The target is uracil-DNA glycosylase from Paenibacillus.

Target sequence: MSQTQQQIREFVAGVQAYVSPVNVINPWRDYVAGYDIGPEAVKIRCEHLVRYLEPRMSKARYIFIAEAVGYQGARFSGVPLTSERMVTGNHSLVNHQMIFAGDPGVRTSLANIAKPNRSQALYGFAEPTASIIWGEVLSSSRWKPTDFIFWNIYPFHPYQSAENRMTNRTPTLAELEDGVVFARQLMQLNPDAQIVAIGRKSADTLSSHLIKNHHVPHPANGRAVQFQKAVRSII

Starting binder sequence: MTKKEFREERDAILKDIYLSLSYALVSVNALIMNSKENGLPAEEYEAIQRVLNAAANDVNTLGFLKKKRDKAED

Predicted starting complex, target first:
Amino acid sequence: MSQTQQQIREFVAGVQAYVSPVNVINPWRDYVAGYDIGPEAVKIRCEHLVRYLEPRMSKARYIFIAEAVGYQGARFSGVPLTSERMVTGNHSLVNHQMIFAGDPGVRTSLANIAKPNRSQALYGFAEPTASIIWGEVLSSSRWKPTDFIFWNIYPFHPYQSAENRMTNRTPTLAELEDGVVFARQLMQLNPDAQIVAIGRKSADTLSSHLIKNHHVPHPANGRAVQFQKAVRSII
Amino acid sequence: MTKKEFREERDAILKDIYLSLSYALVSVNALIMNSKENGLPAEEYEAIQRVLNAAANDVNTLGFLKKKRDKAED
């Protein structure tokens, strides 16, 4: 096993070891009956993350760090800022081969949790922030998709309540402090990478830990053009 | 217009529509989350989100199904 393969396994094992606090799901540790296809969903998401990191680890030129895992993204795909449709080959903009080599990934969400939306039931979730960010990466003539690692400052899924797990919330300060260690490990493993913080929460957390970063505004709240210009000026 | 030129223009339009819906969705999602965190009702935003989400997912589905059909014909 190569040094890089060992580093990826150790990093993912550390992510798996994080015990979820109240109203948080760790996609790489936690099986949730009624939402996941079965206990194997955890192993599938870990395999997706390992496969995603394999062409990127040690060689990445940029690490994009958003706020937290969302239920339409890494919660079920296991890949940060990447939706189920993308890993399974059912996305109009992102081919699964841009994410990792080999066969498409496997859907881990149950179809019935998407009941009001036929397309989500059939093909899985599409995540709008992921689609926007992948769109910017894919428009680059300078860089390949494998030159980028996507991450979150809190790399787990915070939800509002046990009765409402198909929601997102802002991580608490304590949760952000828990999460920073994983971003730092990822940076140490990718010494040539520049850090792009997407949104205020990510940028402020990184800066409070003296981690150099380029702050780009989140594309929400009328900042789509500012987001696009900021990203394009950095990459 | 050639078949290739039509497919390229169609795909560019579908991409533009899907990304526009994605930008609208990220803003509506932020409004919902901020409203709930501040103890304010989010029902009207959630109704808008459901419509936009359905449209975005349908356009994305159309986009990948047409690409698969184009490849099968080529």

All structures and binding outcomes here are computed predictions, not measurements.

## Trial 1: Phe64→Val

Does Phe64→Val make the binder grip the target better? No, predicted binding falls sharply. In the binder's second helix, Phe64 rests against the target's Asn90, Ser92 and Tyr123. With valine, no reliable pose emerges, perhaps because its short side chain cannot cover the same surface.

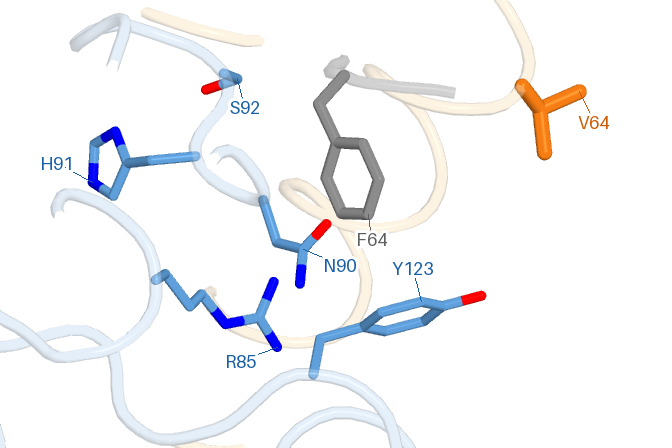
Phe64→Val overlaid on the earlier pose near target Asn90, Ser92 and Tyr123, with the old side chain gray, the new orange and target residues blue. In every panel, a dashed line is a polar contact in that particular model; a bond that most other predictions lack is treated as absent in the text.

## Trial 2: Tyr18→Phe

Which way does Tyr18→Phe move binding? Steeply downward, in the prediction. Tyr18, in the first helix, hydrogen-bonds to target His91 and Ser131 and nestles against them and Leu93. Phenylalanine holds no lasting contact, and the binder shifts, losing its other contacts with target Leu93. Only a hydroxyl is removed, so its bonds probably anchor the pose.

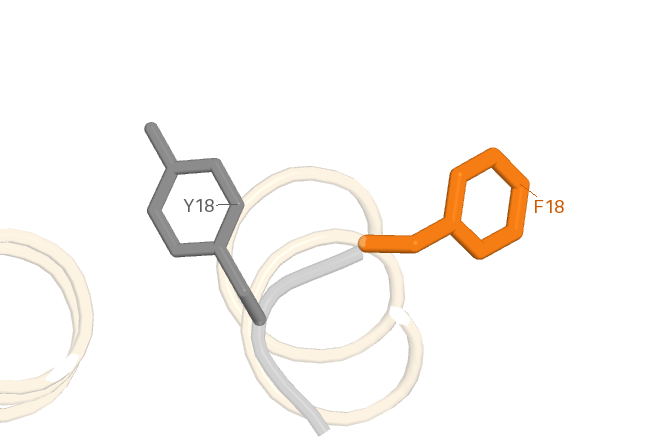
Tyr18→Phe, with the old binder overlaid on the new pose.

## Trial 3: Leu65→Arg

After Leu65→Arg, does the binder hold on more or less tightly? Much less tightly, the prediction suggests. Leu65, in the second helix, only grazes target Tyr123, yet the arginine variant has no dependable placement. So faint a contact does not explain the drop.

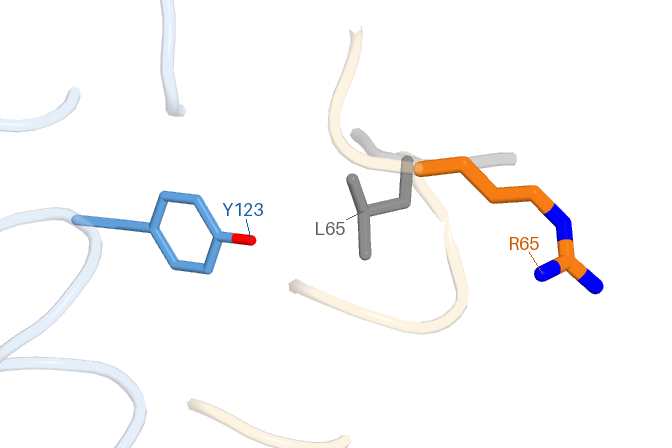
Leu65→Arg overlaid on the earlier pose, beside target Tyr123.

## Trial 4: Lys36→Gln

Is it true that Lys36→Gln strengthens binding? No, modelled binding gets far weaker. Lys36, in the first helix, just brushes target Gln160 and Asn164. Glutamine keeps no stable contact, and the binder moves, separating its Tyr18 from target His91. The lysine's charge may matter, though its light contacts do not show why.

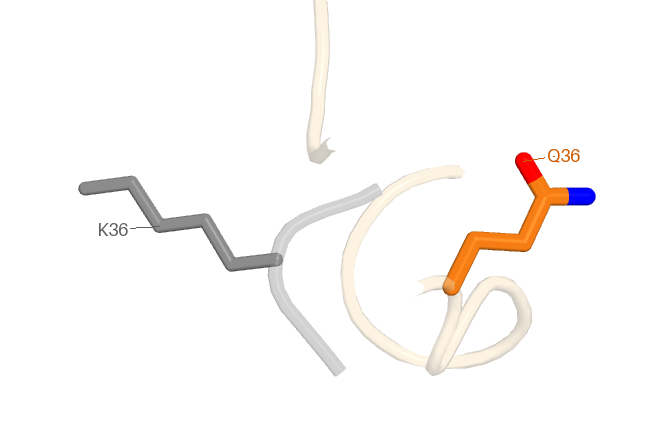
Lys36→Gln, with the old binder overlaid on the new pose.

## Trial 5: Asn60→Arg

If Asn60→Arg were the only difference, would binding stay the same? No, it is predicted to drop steeply. From the second helix, Asn60 hydrogen-bonds to target Arg85, His91 and Ser92. The arginine variant finds no convincing pose. A long, positive side chain probably crowds this polar network and repels target Arg85.

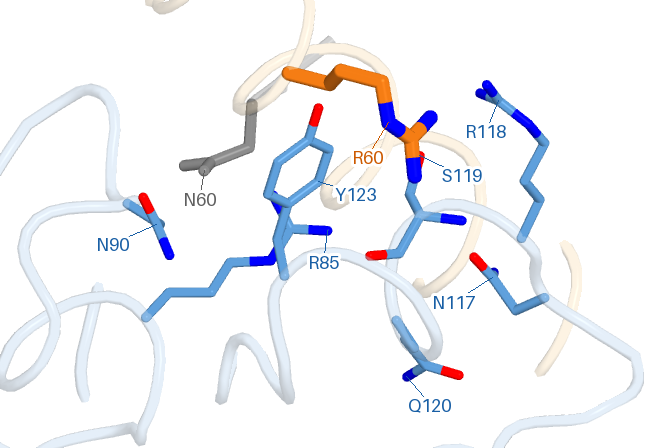
Asn60→Arg overlaid on the earlier pose, near target Arg85, Asn90 and Tyr123.

## Trial 6: Ser27→Pro and Phe64→Leu

Is the pairing of Ser27→Pro and Phe64→Leu helpful, harmful or neutral? Very harmful to predicted affinity. Ser27, in the first helix, hydrogen-bonds to the backbone of target Asn221, whereas proline just leans on Ala220 and may strain the helix. Leu64 keeps target Asn90 and Tyr123 but loses Ser92. Either mutation could be responsible.

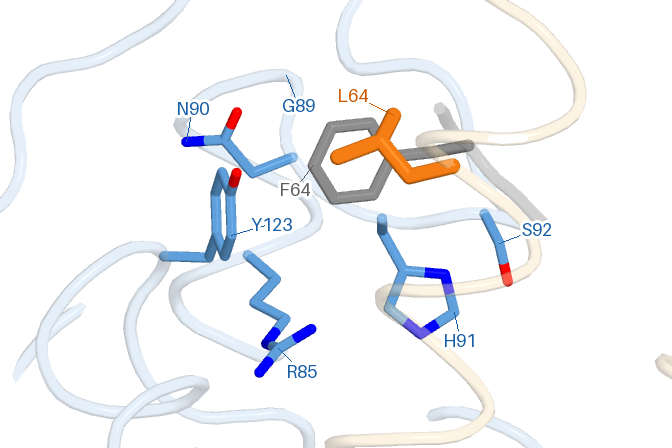
Phe64→Leu among target Asn90, Ser92 and Tyr123.

## Trial 7: Asn57→Ser and Leu65→Arg

Do Asn57→Ser and Leu65→Arg together improve binding? No, the computed binding is far worse. Asn57, in the second helix, hydrogen-bonds to target Arg85 and touches Gln120, while Leu65 skims target Tyr123. The variant has no trustworthy pose, but Leu65→Arg does that alone, so the serine's effect is unknown.

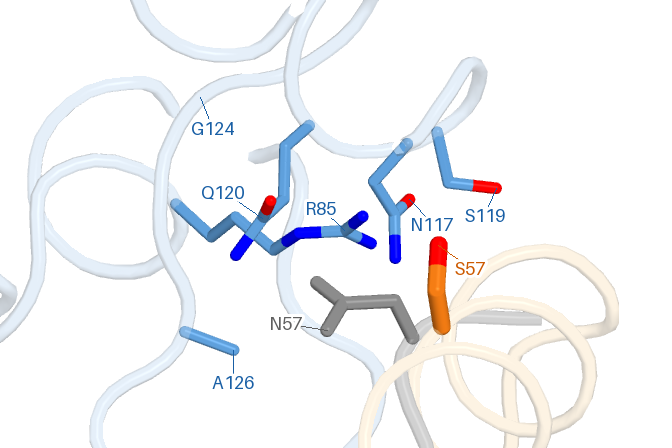
Asn57→Ser overlaid on the earlier pose, near target Arg85 and Gln120.

## Trial 8: Met33→Glu

In which direction does Met33→Glu take binding? Upward: predicted binding improves, making this the best design so far. Met33, in the first helix, lies against target Asn168 and Arg169, and glutamate keeps only Asn168. Elsewhere, binder Asn60 settles against target Arg85, while binder Phe64 loses target Tyr123. No salt bridge to Arg169 appears, and the contacts leave the gain unexplained.

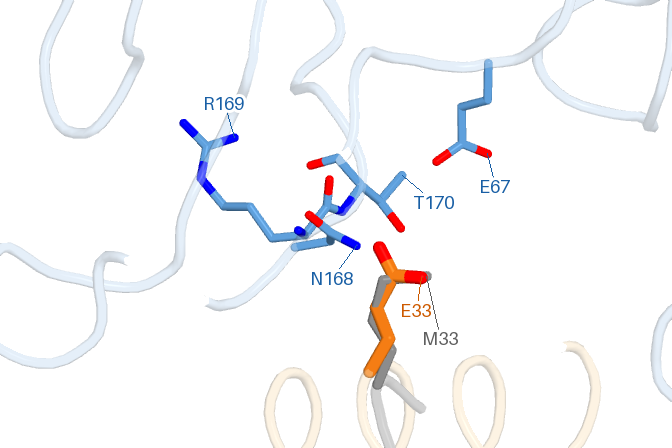
Met33→Glu near target Glu67, Asn168 and Arg169.

## Trial 9: Tyr18→Glu

With Tyr18→Glu added to the Glu33 design, is binding tighter or looser? Far looser, by prediction. No credible pose replaces the one in which Tyr18 meets target His91, Leu93 and Ser131. Glutamate offers polar atoms without a ring, and phenylalanine a ring without a hydroxyl, so this site seems to need both.

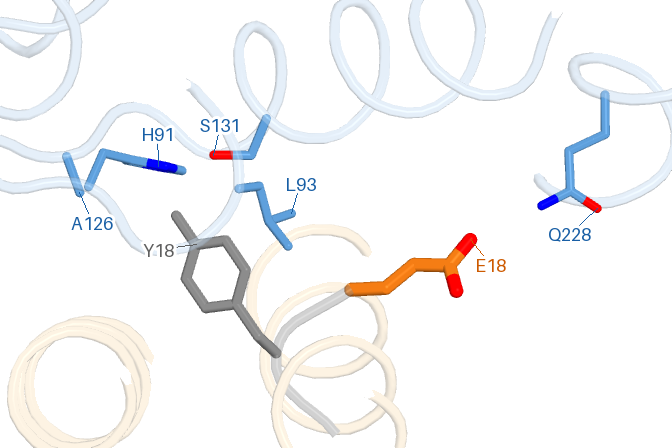
Tyr18→Glu overlaid on the earlier pose, near target His91, Leu93 and Ser131.

## Trial 10: Lys36→Pro and Asn57→Asp

Is it true that Lys36→Pro with Asn57→Asp strengthens binding? No, expected binding weakens greatly. In the best design so far, Lys36 rests on target Gln160, and Asn57 hydrogen-bonds to target Asn117 and, through backbone bonds, Arg85 and Ser119. The variant cannot be placed reliably. Proline may disrupt the helix, and aspartate's side chain cannot donate hydrogen bonds, but their effects are not separated.

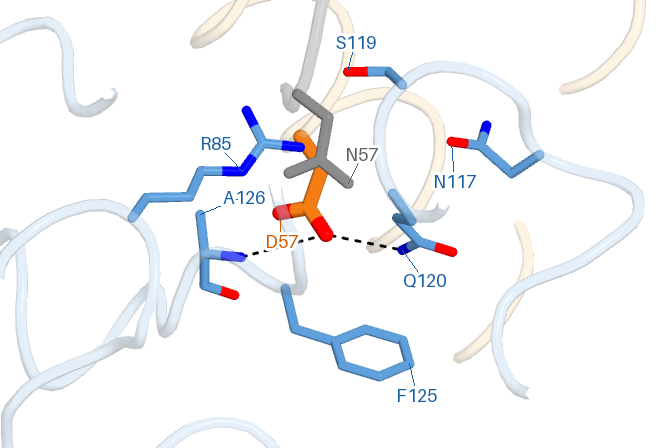
Asn57→Asp near target Arg85, Asn117 and Ser119.

## Trial 11: Asn53→Gln and Lys66→Leu

Would binding stay the same with Asn53→Gln and Lys66→Leu, both in the second helix? No, it is predicted to increase, and both join Glu33 in the best design so far. Asn53 scarcely reaches target Gln72, Asn117 and Gln120, while the longer glutamine hydrogen-bonds to Gln72 and the backbone of Ala126. Binder Ala54 and Asp58 also gain bonds to target Asn117.

Position 66 has no persistent target contact either way. Glutamine's reach is an appealing explanation, but leucine could also help by stabilizing the helix, and neither is tried alone.

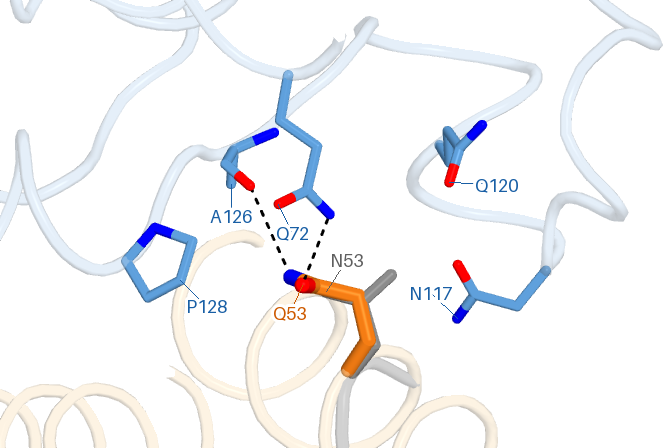
Asn53→Gln near target Gln72, Asn117 and Ala126.

## Trial 12: Glu33→Ile

Does Glu33→Ile count as helpful, harmful or neutral? Neutral for predicted affinity, so Glu33 stays. Both residues touch target Asn168. Isoleucine removes a negative charge close to target Glu67, and binder Lys36 gains a hydrogen bond to target Gln160, with no net benefit. Position 33 apparently does not require a charge.

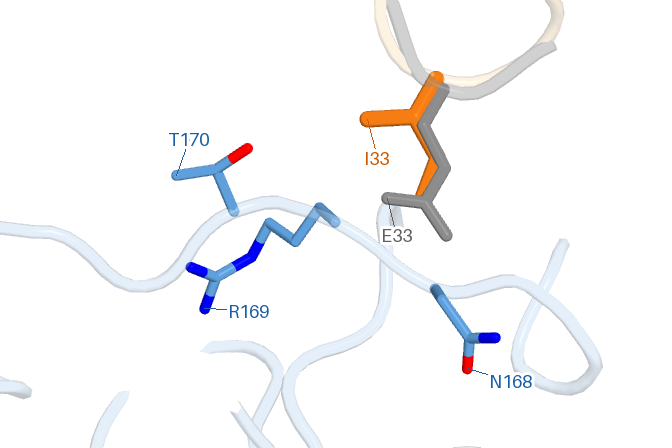
Glu33→Ile beside target Asn168, Arg169 and Thr170.

## Trial 13: Val26→Ile and Ser27→Tyr

Do Val26→Ile and Ser27→Tyr make a better binder? No, modelled binding is much worse. Like valine, Ile26 sits in the first helix against target Pro128, Thr129, Ile132, Pro219 and Ala220. Tyr27 touches target Asn221 but lacks serine's bond to its backbone, and binder Glu33 loses target Asn168. Extra bulk at either position may push the helix out of place.

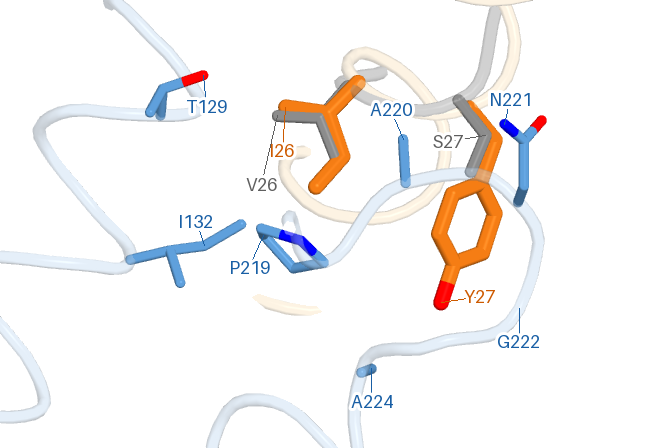
Val26→Ile and Ser27→Tyr near target Ile132, Pro219 and Asn221.

## Trial 14: Glu33→Met and Glu37→Ala

Which way does binding go with Glu33→Met and Glu37→Ala? Neither way, in the prediction, and the pair is not kept. Met33 regains target Arg169, while alanine gives up the hydrogen bonds from Glu37, in the first helix, to target Thr170. Those bonds look dispensable here, though the mutations could offset each other.

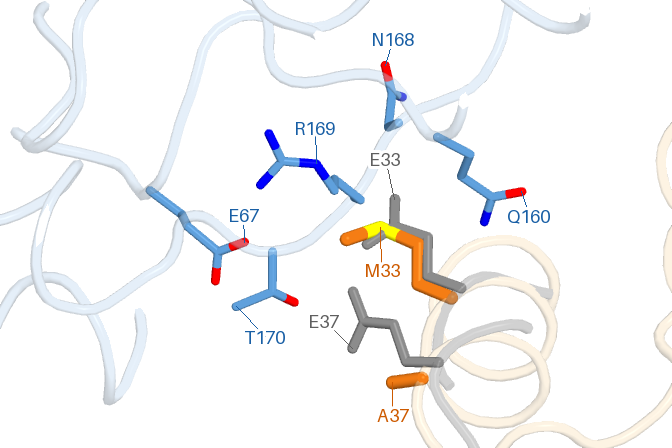
Glu33→Met and Glu37→Ala near target Asn168, Arg169 and Thr170.

## Trial 15: Glu33→Asp and Lys36→Ser

After Glu33→Asp and Lys36→Ser, is the grip stronger or weaker? Much weaker, as computed. Asp33 still touches target Asn168, but Ser36 loses target Gln160, and binder Glu37 lets go of target Thr170. The earlier drop with Lys36→Gln makes serine the likelier cause, although aspartate may contribute.

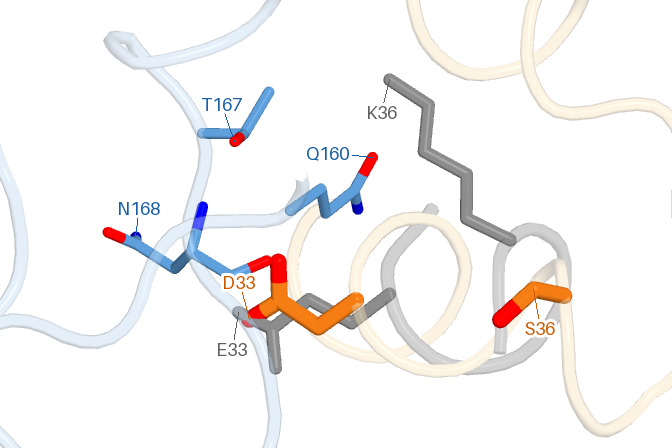
Glu33→Asp and Lys36→Ser near target Gln160, Thr167 and Asn168.

## Trial 16: Arg50→Ala

Is it true that Arg50→Ala strengthens binding? No, predicted binding is essentially unchanged, and Arg50 stays. This second-helix arginine lies against target Lys115, bringing positive charges together. Alanine removes both the contact and the likely repulsion, which may cancel out.

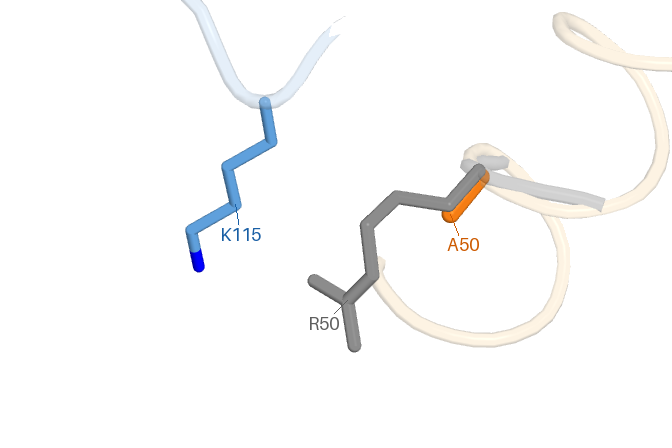
Arg50→Ala beside target Lys115.

## Trial 17: Val26→Lys

If Val26→Lys were the only change, would binding hold steady? No, it is expected to fall sharply. Valine fits the largely nonpolar patch around target Pro128, Ile132, Pro219 and Ala220, whereas the lysine variant has no reliable pose. Burying a long, charged side chain there is probably costly.

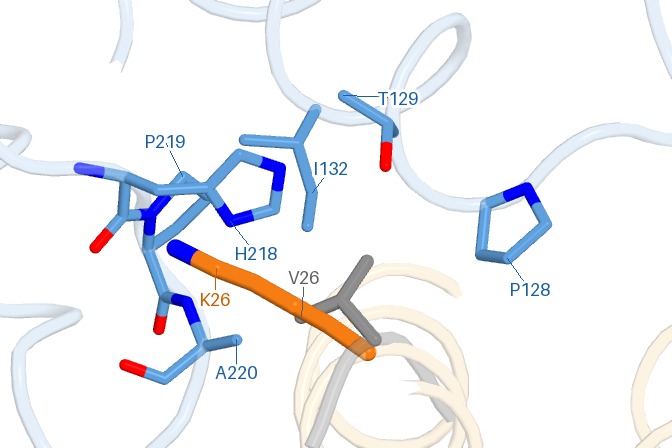
Val26→Lys overlaid on the earlier pose, among target Pro128, Ile132, Pro219 and Ala220.

## Trial 18: Glu37→Tyr

Is Glu37→Tyr helpful, harmful or neutral? Harmful: predicted affinity declines. Tyrosine loses the bonds to target Thr170 and finds no lasting replacement, while binder Asn60 sits less snugly against target Arg85 and Ser92. Since alanine is tolerated here alongside Met33, tyrosine's bulk may matter more than the missing bonds.

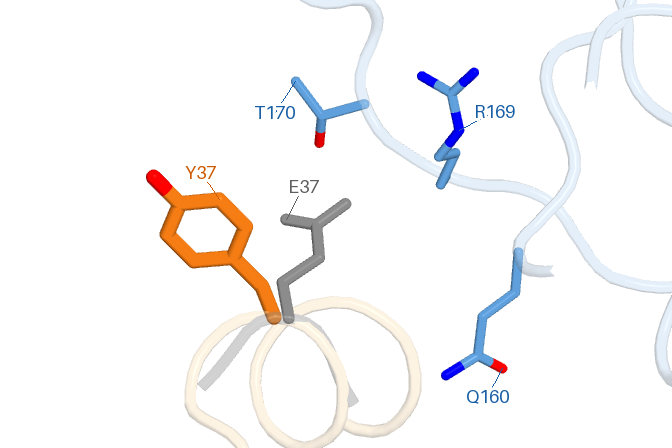
Glu37→Tyr near target Gln160, Arg169 and Thr170.

## What the target wants

The best design overall carries Met33→Glu, Asn53→Gln and Lys66→Leu. It is predicted to bind far better than the starting binder, with a confidently modelled interface.

Final binder sequence: MTKKEFREERDAILKDIYLSLSYALVSVNALIENSKENGLPAEEYEAIQRVLQAAANDVNTLGFLLKKRDKAED

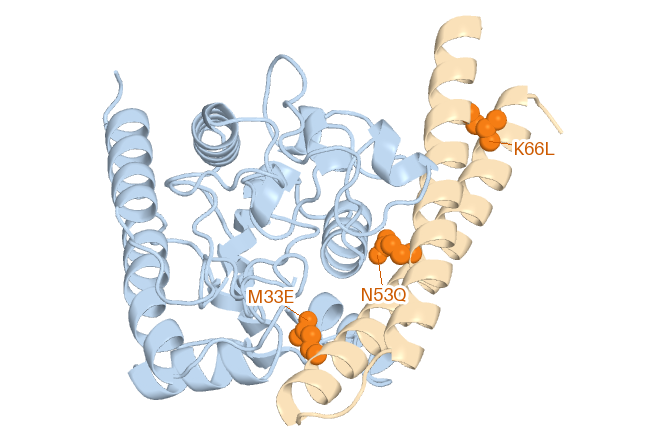
The final complex, with the target pale blue, the binder pale orange and side chains that differ from the start as orange spheres.

On the binder's first helix, the predictions favor Tyr18, with both ring and hydroxyl, against target His91, Leu93 and Ser131, and a compact, nonpolar Val26 in the patch around target Ile132 and Pro219. They also support keeping the small, polar Ser27 near target Asn221, although it is only changed in pairs.

On the second helix, they favor a small amide, Asn60, among target Arg85, His91 and Ser92, and a broad aromatic ring, Phe64, over target Asn90 and Ser92. Gln53, which reaches target Gln72 and Ala126, is favored together with Leu66.

Binder positions 33 and 50 allow some freedom: glutamate and isoleucine fare alike at 33, as do arginine and alanine at 50. The predictions argue against lysine at 26, tyrosine at 37, arginine at 60 or 65, and probably proline within the helices. They also favor keeping Lys36, since every variant that replaces it does far worse despite its light contact with the target.